The target is superoxide dismutase from Bryobacteraceae bacterium.

Target sequence: MRILSVLTPKSTANRSDFERLSLSEEKTLWQLYAGHKVREMYFQPEPIKVVLVWEEENISKVSELLATLPMVQEDLFSIELIHLGPWMPLQALFREEALQ

Starting antibody Fv, numbered sequentially along each chain: VH: QVQLQQSDAELVKPGASVKISCKASGYTSTNPGLHWVKQKPEQGLEWIGYINMRYGRTKYNEKFKGKATLTADKSSSTAYMQLNSLTSEDSAVYFCKMILNAYWGQGTTLTVSS VL: DIVMTQSQKFMSTSLGNRVSVTCKASQNINVYVAWFQQKPGQSPKTLIYSASNRYSGVPDRFTGSGSGTDFTLTINNVQSEDLAEYFCQQYKDSLETFGGGTKLEIK

The two are predicted to dock like this:
Amino acid sequence: MRILSVLTPKSTANRSDFERLSLSEEKTLWQLYAGHKVREMYFQPEPIKVVLVWEEENISKVSELLATLPMVQEDLFSIELIHLGPWMPLQALFREEALQ
Amino acid sequence: QVQLQQSDAELVKPGASVKISCKASGYTSTNPGLHWVKQKPEQGLEWIGYINMRYGRTKYNEKFKGKATLTADKSSSTAYMQLNSLTSEDSAVYFCKMILNAYWGQGTTLTVSS
Amino acid sequence: DIVMTQSQKFMSTSLGNRVSVTCKASQNINVYVAWFQQKPGQSPKTLIYSASNRYSGVPDRFTGSGSGTDFTLTINNVQSEDLAEYFCQQYKDSLETFGGGTKLEIK
């Protein structure tokens, strides 16, 4: 199952906190990526956001894994979680008129 | 399955201190960050603070600075909240929960009675 | 501080009906709202995260909606086990705050 997380820096977060935690954050993210839990990682440059695409059973499990990230543990991000389903409009390709 | 198991209910005298525990289990080897919440029947839910279990770093609601002290033992995956100088206003149910609200502990009832 | 207001403290309904629990934030909090169910004598259970995303094991008759300042938890086809108190909570900033709660009664 695919789940999208969008991490937006909180207004109360300091740049120095991100700098201090950056190495441990990257080590944790690498482990999640190498373990096939995080499938894609993107950085939105303006406004700054971190976008992670997860391969997991459900949002609750993604929340558990997010909670292991040092910057998440320091409460530096506002986090949006979005369950992604299949591209439903593709069903149009299997209607009888499309197969003719 | 992730579980947060809290210590048993406490009955204590005014002026004393108490230490409530929250043990996390059933997840990967990495210790999660934990939040603490106070619930009184007529006053609802209040966020106390959180602790980074990995490094022991904390943030507190300003209202609870000096009242609550959060610590952690990452080797046992256990977080602790100490409440000092107890008064009847501290009588409540205290919960631990994971960051992102995924899992809640069962609650620890604290009764401060003379 | 971001104040979360649940204007109705009590709501009554009948089995099978639809009810909507509302929550208003004192400032724009985007979609950074969670909804909890708490049954008497029990710990809270998370229903909804990010305003509209159901957690695992939550029946699909629970739906969340809204963004900005106005949020709604809708319970379709109310069941007897839905007798509980419902709280909204914001997590946009470091200081998390909760709504005062809405108790759902079934007549």
């Amino acid at each position: 199952m695919r789940i999208l997380s969008v991490l937006t820096p909180k207004s109360t977060a300091n740049r120095s906190d991100f700098e201090r935690l950056s190495l441990s954050e990257e080590k944790t993210l690498w482990q999640l990526y190498a373990g096939h839990k995080v499938r894609e990682m993107y950085f939105q440059p303006e406004p700054i956001k971190v976008v992670l695409v997860w391969e997991e059973e459900n949002i609750s499990k993604v929340s558990e894994l997010l909670a292991t990230l040092p910057m998440v543990q320091e409460d530096l991000f506002s986090i949006e979680l979005i369950h992604l389903g299949p591209w439903m409009p593709l069903q149009a390709l299997f209607r009888e008129e499309a197969l003719q | 399955q992730v579980q947060l198991q809290q210590s048993d209910a406490e009955l204590v005298k005014p002026g004393a201190s108490v230490k409530i525990s929250c043990k996390a289990s059933g997840y990967t080897s990495t210790n999660p960050g934990l939040h603490w919440v106070k619930q009184k029947p007529e006053q609802g839910l209040e966020w106390i603070g959180y602790i980074n279990m990995r490094y022991g770093r904390t943030k507190y609601n300003e209202k609870f600075k000096g009242k609550a002290t959060l610590t952690a033992d990452k080797s046992s995956s256990t977080a602790y909240m100490q409440l000092n100088s107890l008064t009847s206003e501290d009588s409540a149910v205290y919960f631990c929960k994971m960051i992102l609200n995924a899992y809640w502990g069962q609650g620890t009832t604290l009764t401060v009675s003379s | 501080d971001i104040v979360m207001t649940q204007s109705q403290k009590f709501m009554s309904t009948s089995l099978g009906n639809r009810v909507s629990v509302t929550c208003k934030a004192s400032q724009n909090i985007n979609v950074y709202v969670a909804w909890f169910q708490q049954k008497p004598g029990q710990s809270p259970k998370t229903l909804i995260y990010s305003a509209s995303n159901r957690y695992s094991g939550v029946p699909d008759r629970f739906t969340g909606s809204g963004s900005g300042t106005d949020f709604t938890l809708t319970i379709n086809n109310v069941q007897s086990e839905d007798l509980a108190e419902y709280f909204c909570q914001q997590y946009k900033d470091s200081l998390e705050t909760f709504g005062g709660g809405t108790k759902l009664e079934i007549k």

All structures and binding effects described here are computed predictions, not measurements.

## Variant 1

Heavy R57N replaces a CDR-H2 arginine that forms a salt bridge with target Glu74 and lies against the like-charged Arg20. Light S50G removes a CDR-L2 side chain where serine touches target Glu80 and hydrogen-bonds to the Leu81 backbone. The modelled interface deteriorates sharply, and the starting design remains the running best. No reliable binding mode emerges; the lost charge pairing, a looser loop or both may be responsible.

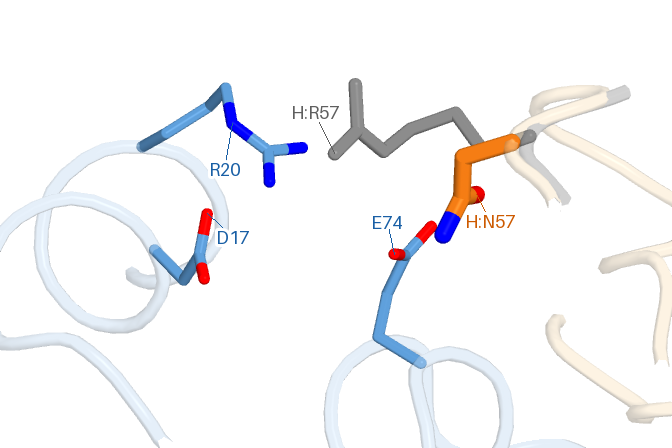
Heavy R57N overlaid on the earlier pose, with the old side chain gray, the new one orange, and target Asp17, Arg20 and Glu74 blue. Dashes in these pictures mark polar contacts in a single prediction; the text counts only contacts that most of the models share.

## Variant 2

Heavy K59Y replaces a CDR-H2 lysine that only grazes target Glu74 and Asp75. Light D93E lengthens a CDR-L3 aspartate that hydrogen-bonds to target Lys10 and Ser11. The predicted effect is neutral, so neither change is kept. Light Glu93 retains only the Ser11 bond, and heavy Tyr59 just reaches target Thr12, suggesting that both positions have some latitude.

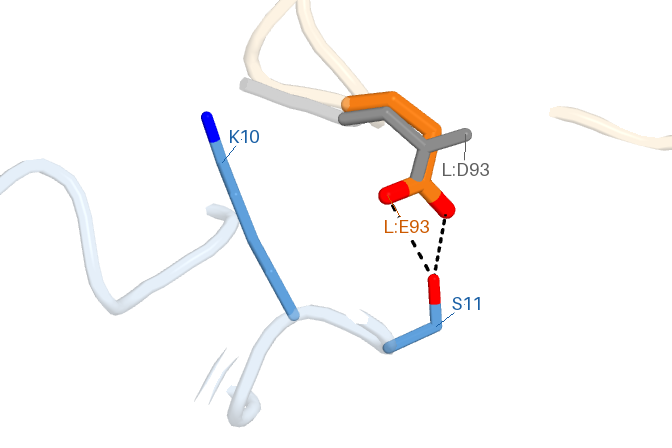
Light D93E with target Lys10 and Ser11.

## Variant 3

Light Y32G removes a CDR-L1 tyrosine that hydrogen-bonds to target Thr8 and rests on the strand residues Ser78, Ile79 and Glu80. This variant is expected to be a much weaker binder and is dropped. Its placement on the target becomes uncertain, probably because glycine supplies neither the ring's broad surface nor its hydroxyl.

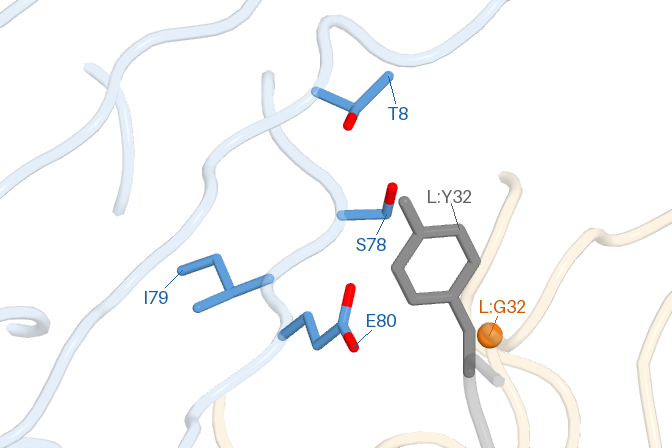
Light Y32G with target Thr8, Ser78, Ile79 and Glu80.

## Variant 4

Heavy I99Y alters a CDR-H3 residue lying against target Val72 and Gln73. Light K92W alters a CDR-L3 residue whose backbone hydrogen-bonds to target Ser78. Together they are predicted to diminish binding greatly and are discarded. No dependable complex results; either large ring could crowd the interface.

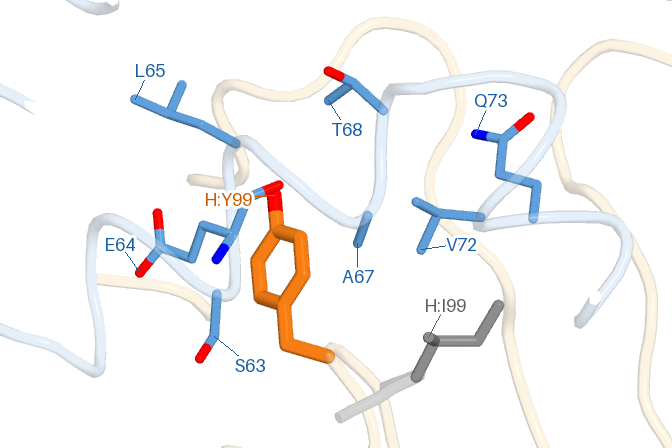
Heavy I99Y overlaid on the earlier pose, with target Ala67, Val72, Gln73 and their neighbors.

## Variant 5

Heavy I99V shortens the same isoleucine beside target Val72 and Gln73. Light S94T adds a methyl group to a CDR-L3 serine that hydrogen-bonds to target Thr12 and Asp75. The modelled interface improves, making this the running best. Heavy Val99 now contacts target Ala67, and light Thr94 keeps only the Thr12 bond. A compact side chain may fit the target's helical surface better, although the two changes cannot be separated.

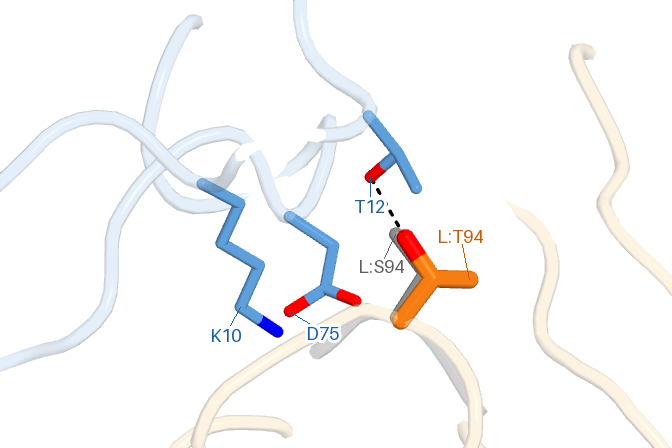
Light S94T with target Lys10, Thr12 and Asp75.

## Variant 6

Heavy Y50L replaces a CDR-H2 tyrosine that touches target Gln73, Glu74 and Asp75 and hydrogen-bonds to the Glu74 backbone. Light D93E returns, at an aspartate now bonded to the side chain and backbone of target Ser11. The predicted effect is positive, and both changes carry forward.

Heavy Leu50 touches only Asp75, while light Glu93 still bonds to Ser11. Heavy Pro32 gains contact with target Ala67, and light Thr94 trades its Thr12 bond for contact with Asp75. Less bulk at heavy position 50 may let the loops settle differently, but neither change is tested alone.

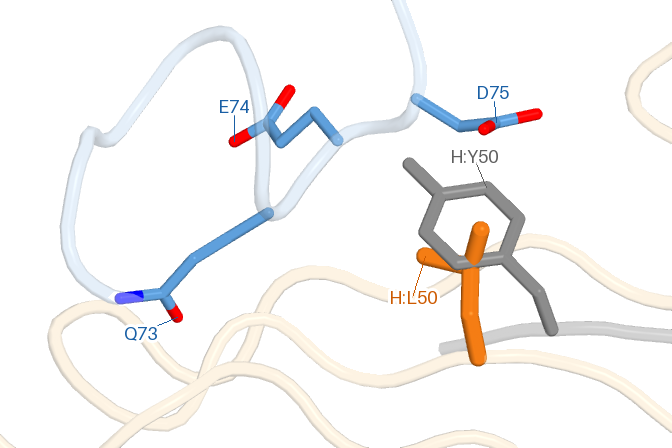
Heavy Y50L with target Gln73, Glu74 and Asp75.

## Variant 7

Heavy N31D puts a negative charge on a CDR-H1 residue whose backbone hydrogen-bonds to target Gln73. Light R54S removes a CDR-L2 arginine that merely brushes target Ile59. The modelled interaction gets far weaker, and the pair is rejected. No convincing binding mode remains. Both changes make the antibody more negative, which may be unfavorable against a site rich in acidic residues.

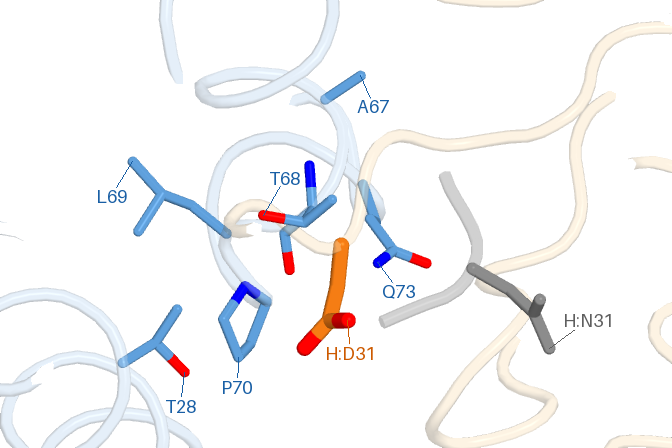
Heavy N31D overlaid on the earlier pose, with target Thr68, Pro70, Gln73 and their neighbors.

## Variant 8

Light S50Y introduces an aromatic ring where serine meets target Glu80 and the Leu81 backbone. The predicted effect is strongly negative, leaving the running best unchanged. The antibody cannot be placed reliably, plausibly because tyrosine is too large for so close an approach to the strand.

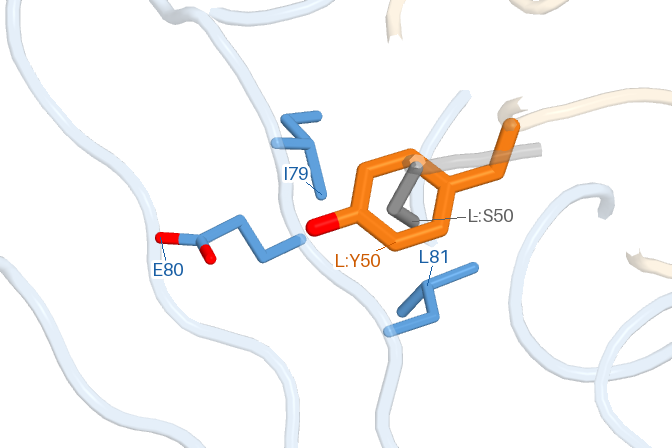
Light S50Y with target Ile79, Glu80 and Leu81.

## Variant 9

Light S50N substitutes a polar amide for the same serine at target Glu80 and Leu81. The variant is expected to be a weaker binder and is set aside. Light Asn50 preserves both contacts and adds a hydrogen bond to the target Ile79 backbone. Despite some gains elsewhere, heavy Met98 loses target Ser63 and Ala67, and heavy Leu100 loses Leu66. Accommodating even this modest enlargement may disturb CDR-H3 packing on the helix.

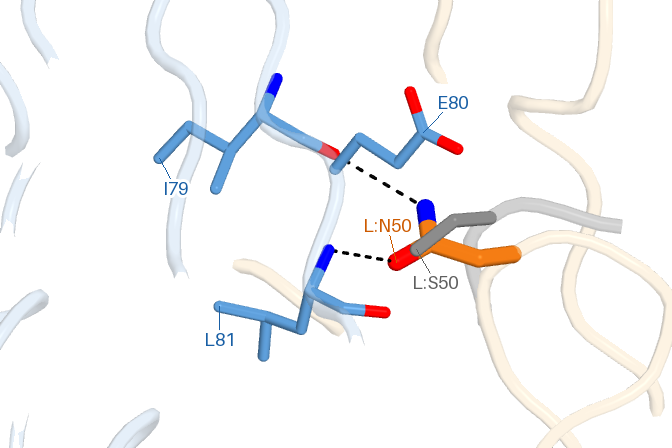
Light S50N with target Ile79, Glu80 and Leu81.

## Variant 10

Light S50H again replaces the serine at target Glu80 and Leu81. Light S56H replaces another CDR-L2 serine, which touches target Asn58 and hydrogen-bonds to Ser60. The modelled interface deteriorates markedly, and neither is retained. Light His50 bonds to the target Ile79 backbone instead of Leu81, while light His56 keeps Asn58 but loses the Ser60 bonds. The rings probably fit these close polar contacts poorly, though their separate effects are unknown.

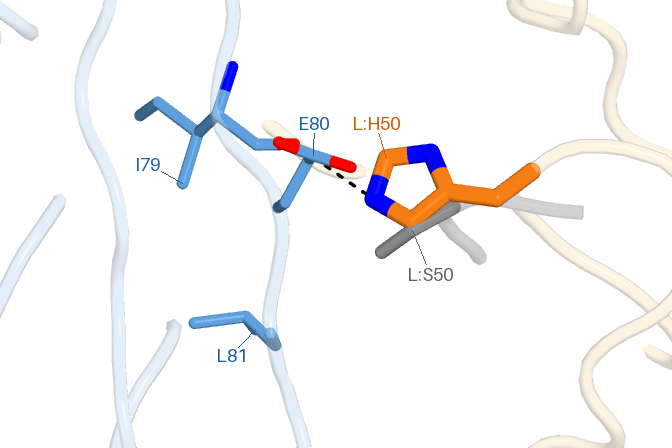
Light S50H with target Ile79, Glu80 and Leu81.

## Variant 11

Heavy A102I enlarges a CDR-H3 alanine that scarcely reaches target Ser60 and Ser63. The change is predicted to boost binding and joins the running best. Heavy Ile102 rests against target Ser63 and Glu64, apparently filling unused space along the helix. Heavy Tyr27 also gains a hydrogen bond to the target Ala67 backbone, although heavy Val2, Thr30 and Pro32 lose contacts.

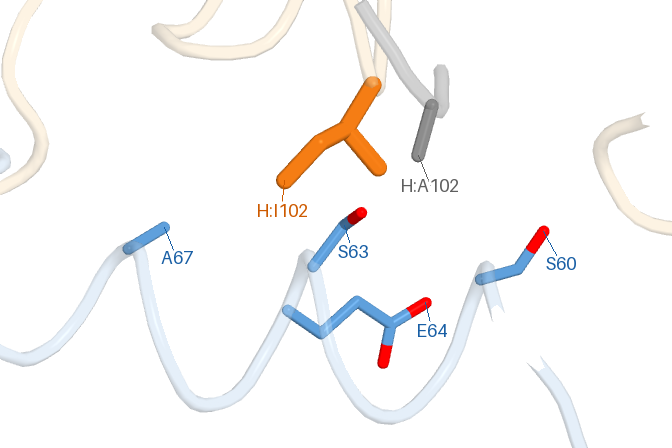
Heavy A102I with target Ser60, Ser63, Glu64 and Ala67.

## Variant 12

Light Y55N shrinks a CDR-L2 tyrosine that covers target Ile59, Ser60 and Ser63 and hydrogen-bonds to Ser63. A much weaker binder is expected, so the tyrosine stays. Light Asn55 offers only a hydrogen bond to Ser60, and heavy Ile102 loses target Glu64. A small amide probably cannot replace the ring's packing along the start of this helix.

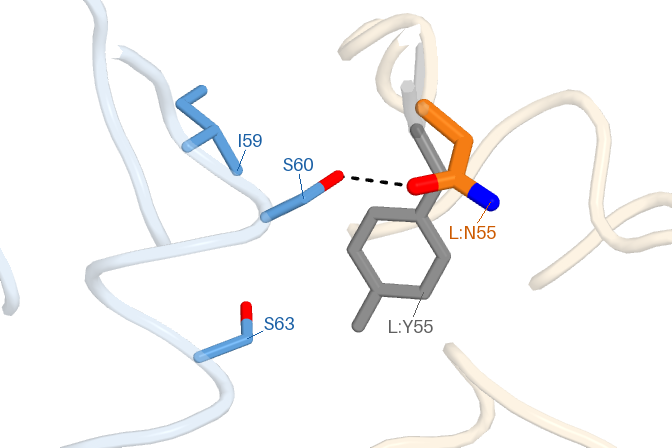
Light Y55N with target Ile59, Ser60 and Ser63.

## Variant 13

Heavy N52S shortens a CDR-H2 asparagine that hydrogen-bonds to target Glu74. Heavy K59Y is tried again, on a lysine now in marginal contact with target Glu74 and Leu76. The modelled interaction gets stronger, and both changes enter the running best. Heavy Ser52 touches Glu74 without the hydrogen bond, heavy Tyr59 has no consistent partner, and light Glu96 comes near the like-charged target Asp75. These contacts do not explain the gain.

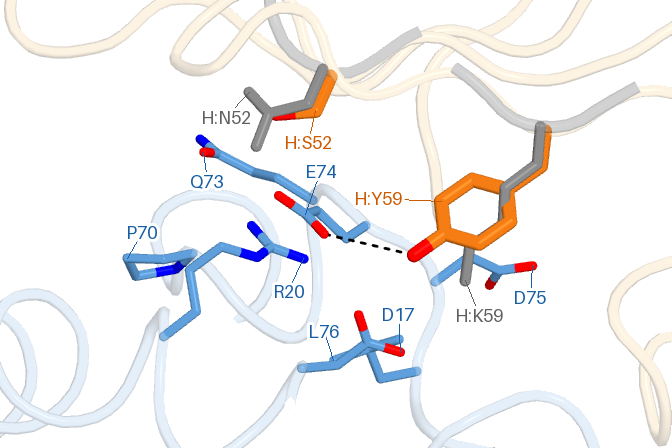
Heavy N52S and K59Y with target Gln73, Glu74, Asp75, Leu76 and nearby residues.

## Variant 14

Heavy T30N alters a CDR-H1 residue that skims target Thr68 and Gln73. Light L95H alters a CDR-L3 residue with no persistent target contact. Predicted binding is essentially unchanged, and the running best stands. Heavy Asn30 is equally peripheral and light His95 finds no partner, which probably accounts for the indifference.

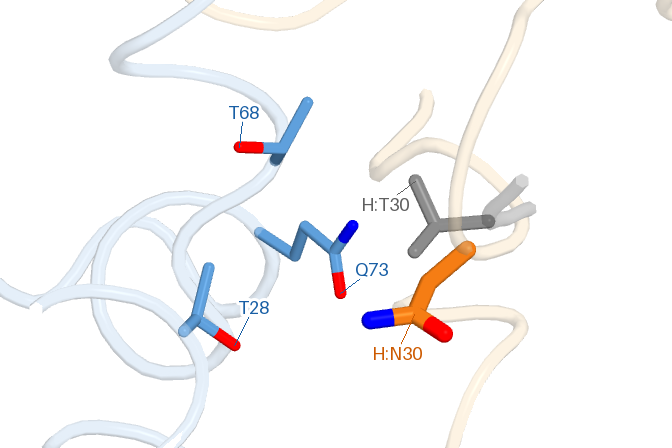
Heavy T30N with target Thr28, Thr68 and Gln73.

## Variant 15

Heavy L50D introduces a carboxylate where leucine touches target Asp75. Heavy I102M replaces the branched side chain on target Ser63 and Glu64 with a flexible one. The pair is predicted to diminish binding severely and is not adopted. The antibody shifts position, neither new residue holds a contact, and heavy Val99 and Leu100 lose target Ala67 and Ile79, respectively. Repulsion from Asp75 and poorer helix packing could each contribute.

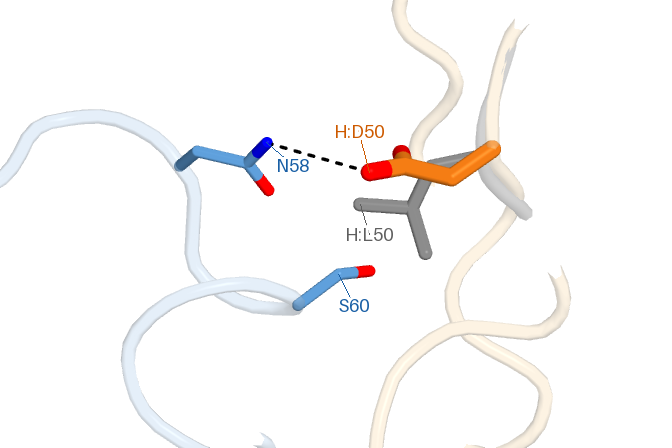
Heavy L50D with target Asn58 and Ser60, the earlier binder overlaid on the variant's pose.

## The resulting design

Variant 13 is the overall best, carrying heavy Y50L, N52S, K59Y, I99V and A102I with light D93E and S94T. It has a confidently modelled interface and is expected to be a far stronger binder than the starting design.

Final sequence: VH: QVQLQQSDAELVKPGASVKISCKASGYTSTNPGLHWVKQKPEQGLEWIGLISMRYGRTYYNEKFKGKATLTADKSSSTAYMQLNSLTSEDSAVYFCKMVLNIYWGQGTTLTVSS VL: DIVMTQSQKFMSTSLGNRVSVTCKASQNINVYVAWFQQKPGQSPKTLIYSASNRYSGVPDRFTGSGSGTDFTLTINNVQSEDLAEYFCQQYKETLETFGGGTKLEIK

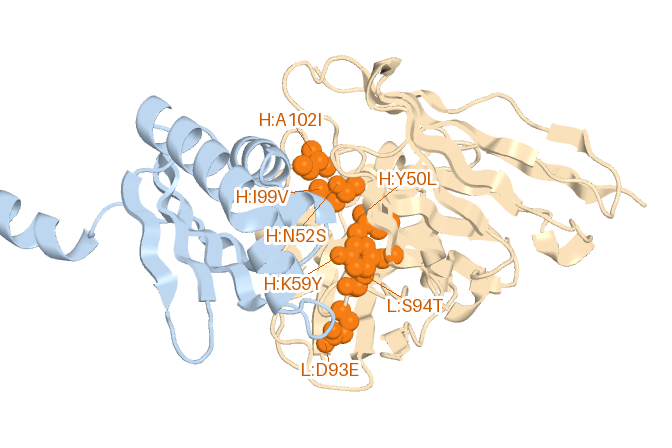
The final complex, with the target pale blue, the binder pale orange and side chains that differ from the start as orange spheres.

## What the predictions favor

Along the target strand from Ser78 to Leu81, the predictions favor tyrosine at light position 32 and a small, polar serine at light position 50. On the helix from target Ile59 to Ala67, they favor light Tyr55 and aliphatic packing from heavy Val99, Leu100 and Ile102, with light Ser56 bonding to target Ser60. Single changes support the choices at light positions 32, 50 and 55 and heavy position 102; the other preferences rest on paired changes or modelled contacts.

Around target Glu74 and Asp75, the favored design has compact, uncharged heavy Leu50 and Ser52, while heavy Arg57 now forms a salt bridge with target Asp17. Heavy Arg54 and Tyr55, both untested, cover target Pro70, and polar light Glu93 and Thr94 bond to target Ser11 and Thr12.

The predictions argue against stripping the ring from light Tyr32 or Tyr55 and against enlarging light Ser50, even for an extra hydrogen bond. More tentatively, they disfavor large aromatics at heavy position 99 or light position 92, loss of heavy Arg57, and new negative charge at heavy positions 31 or 50.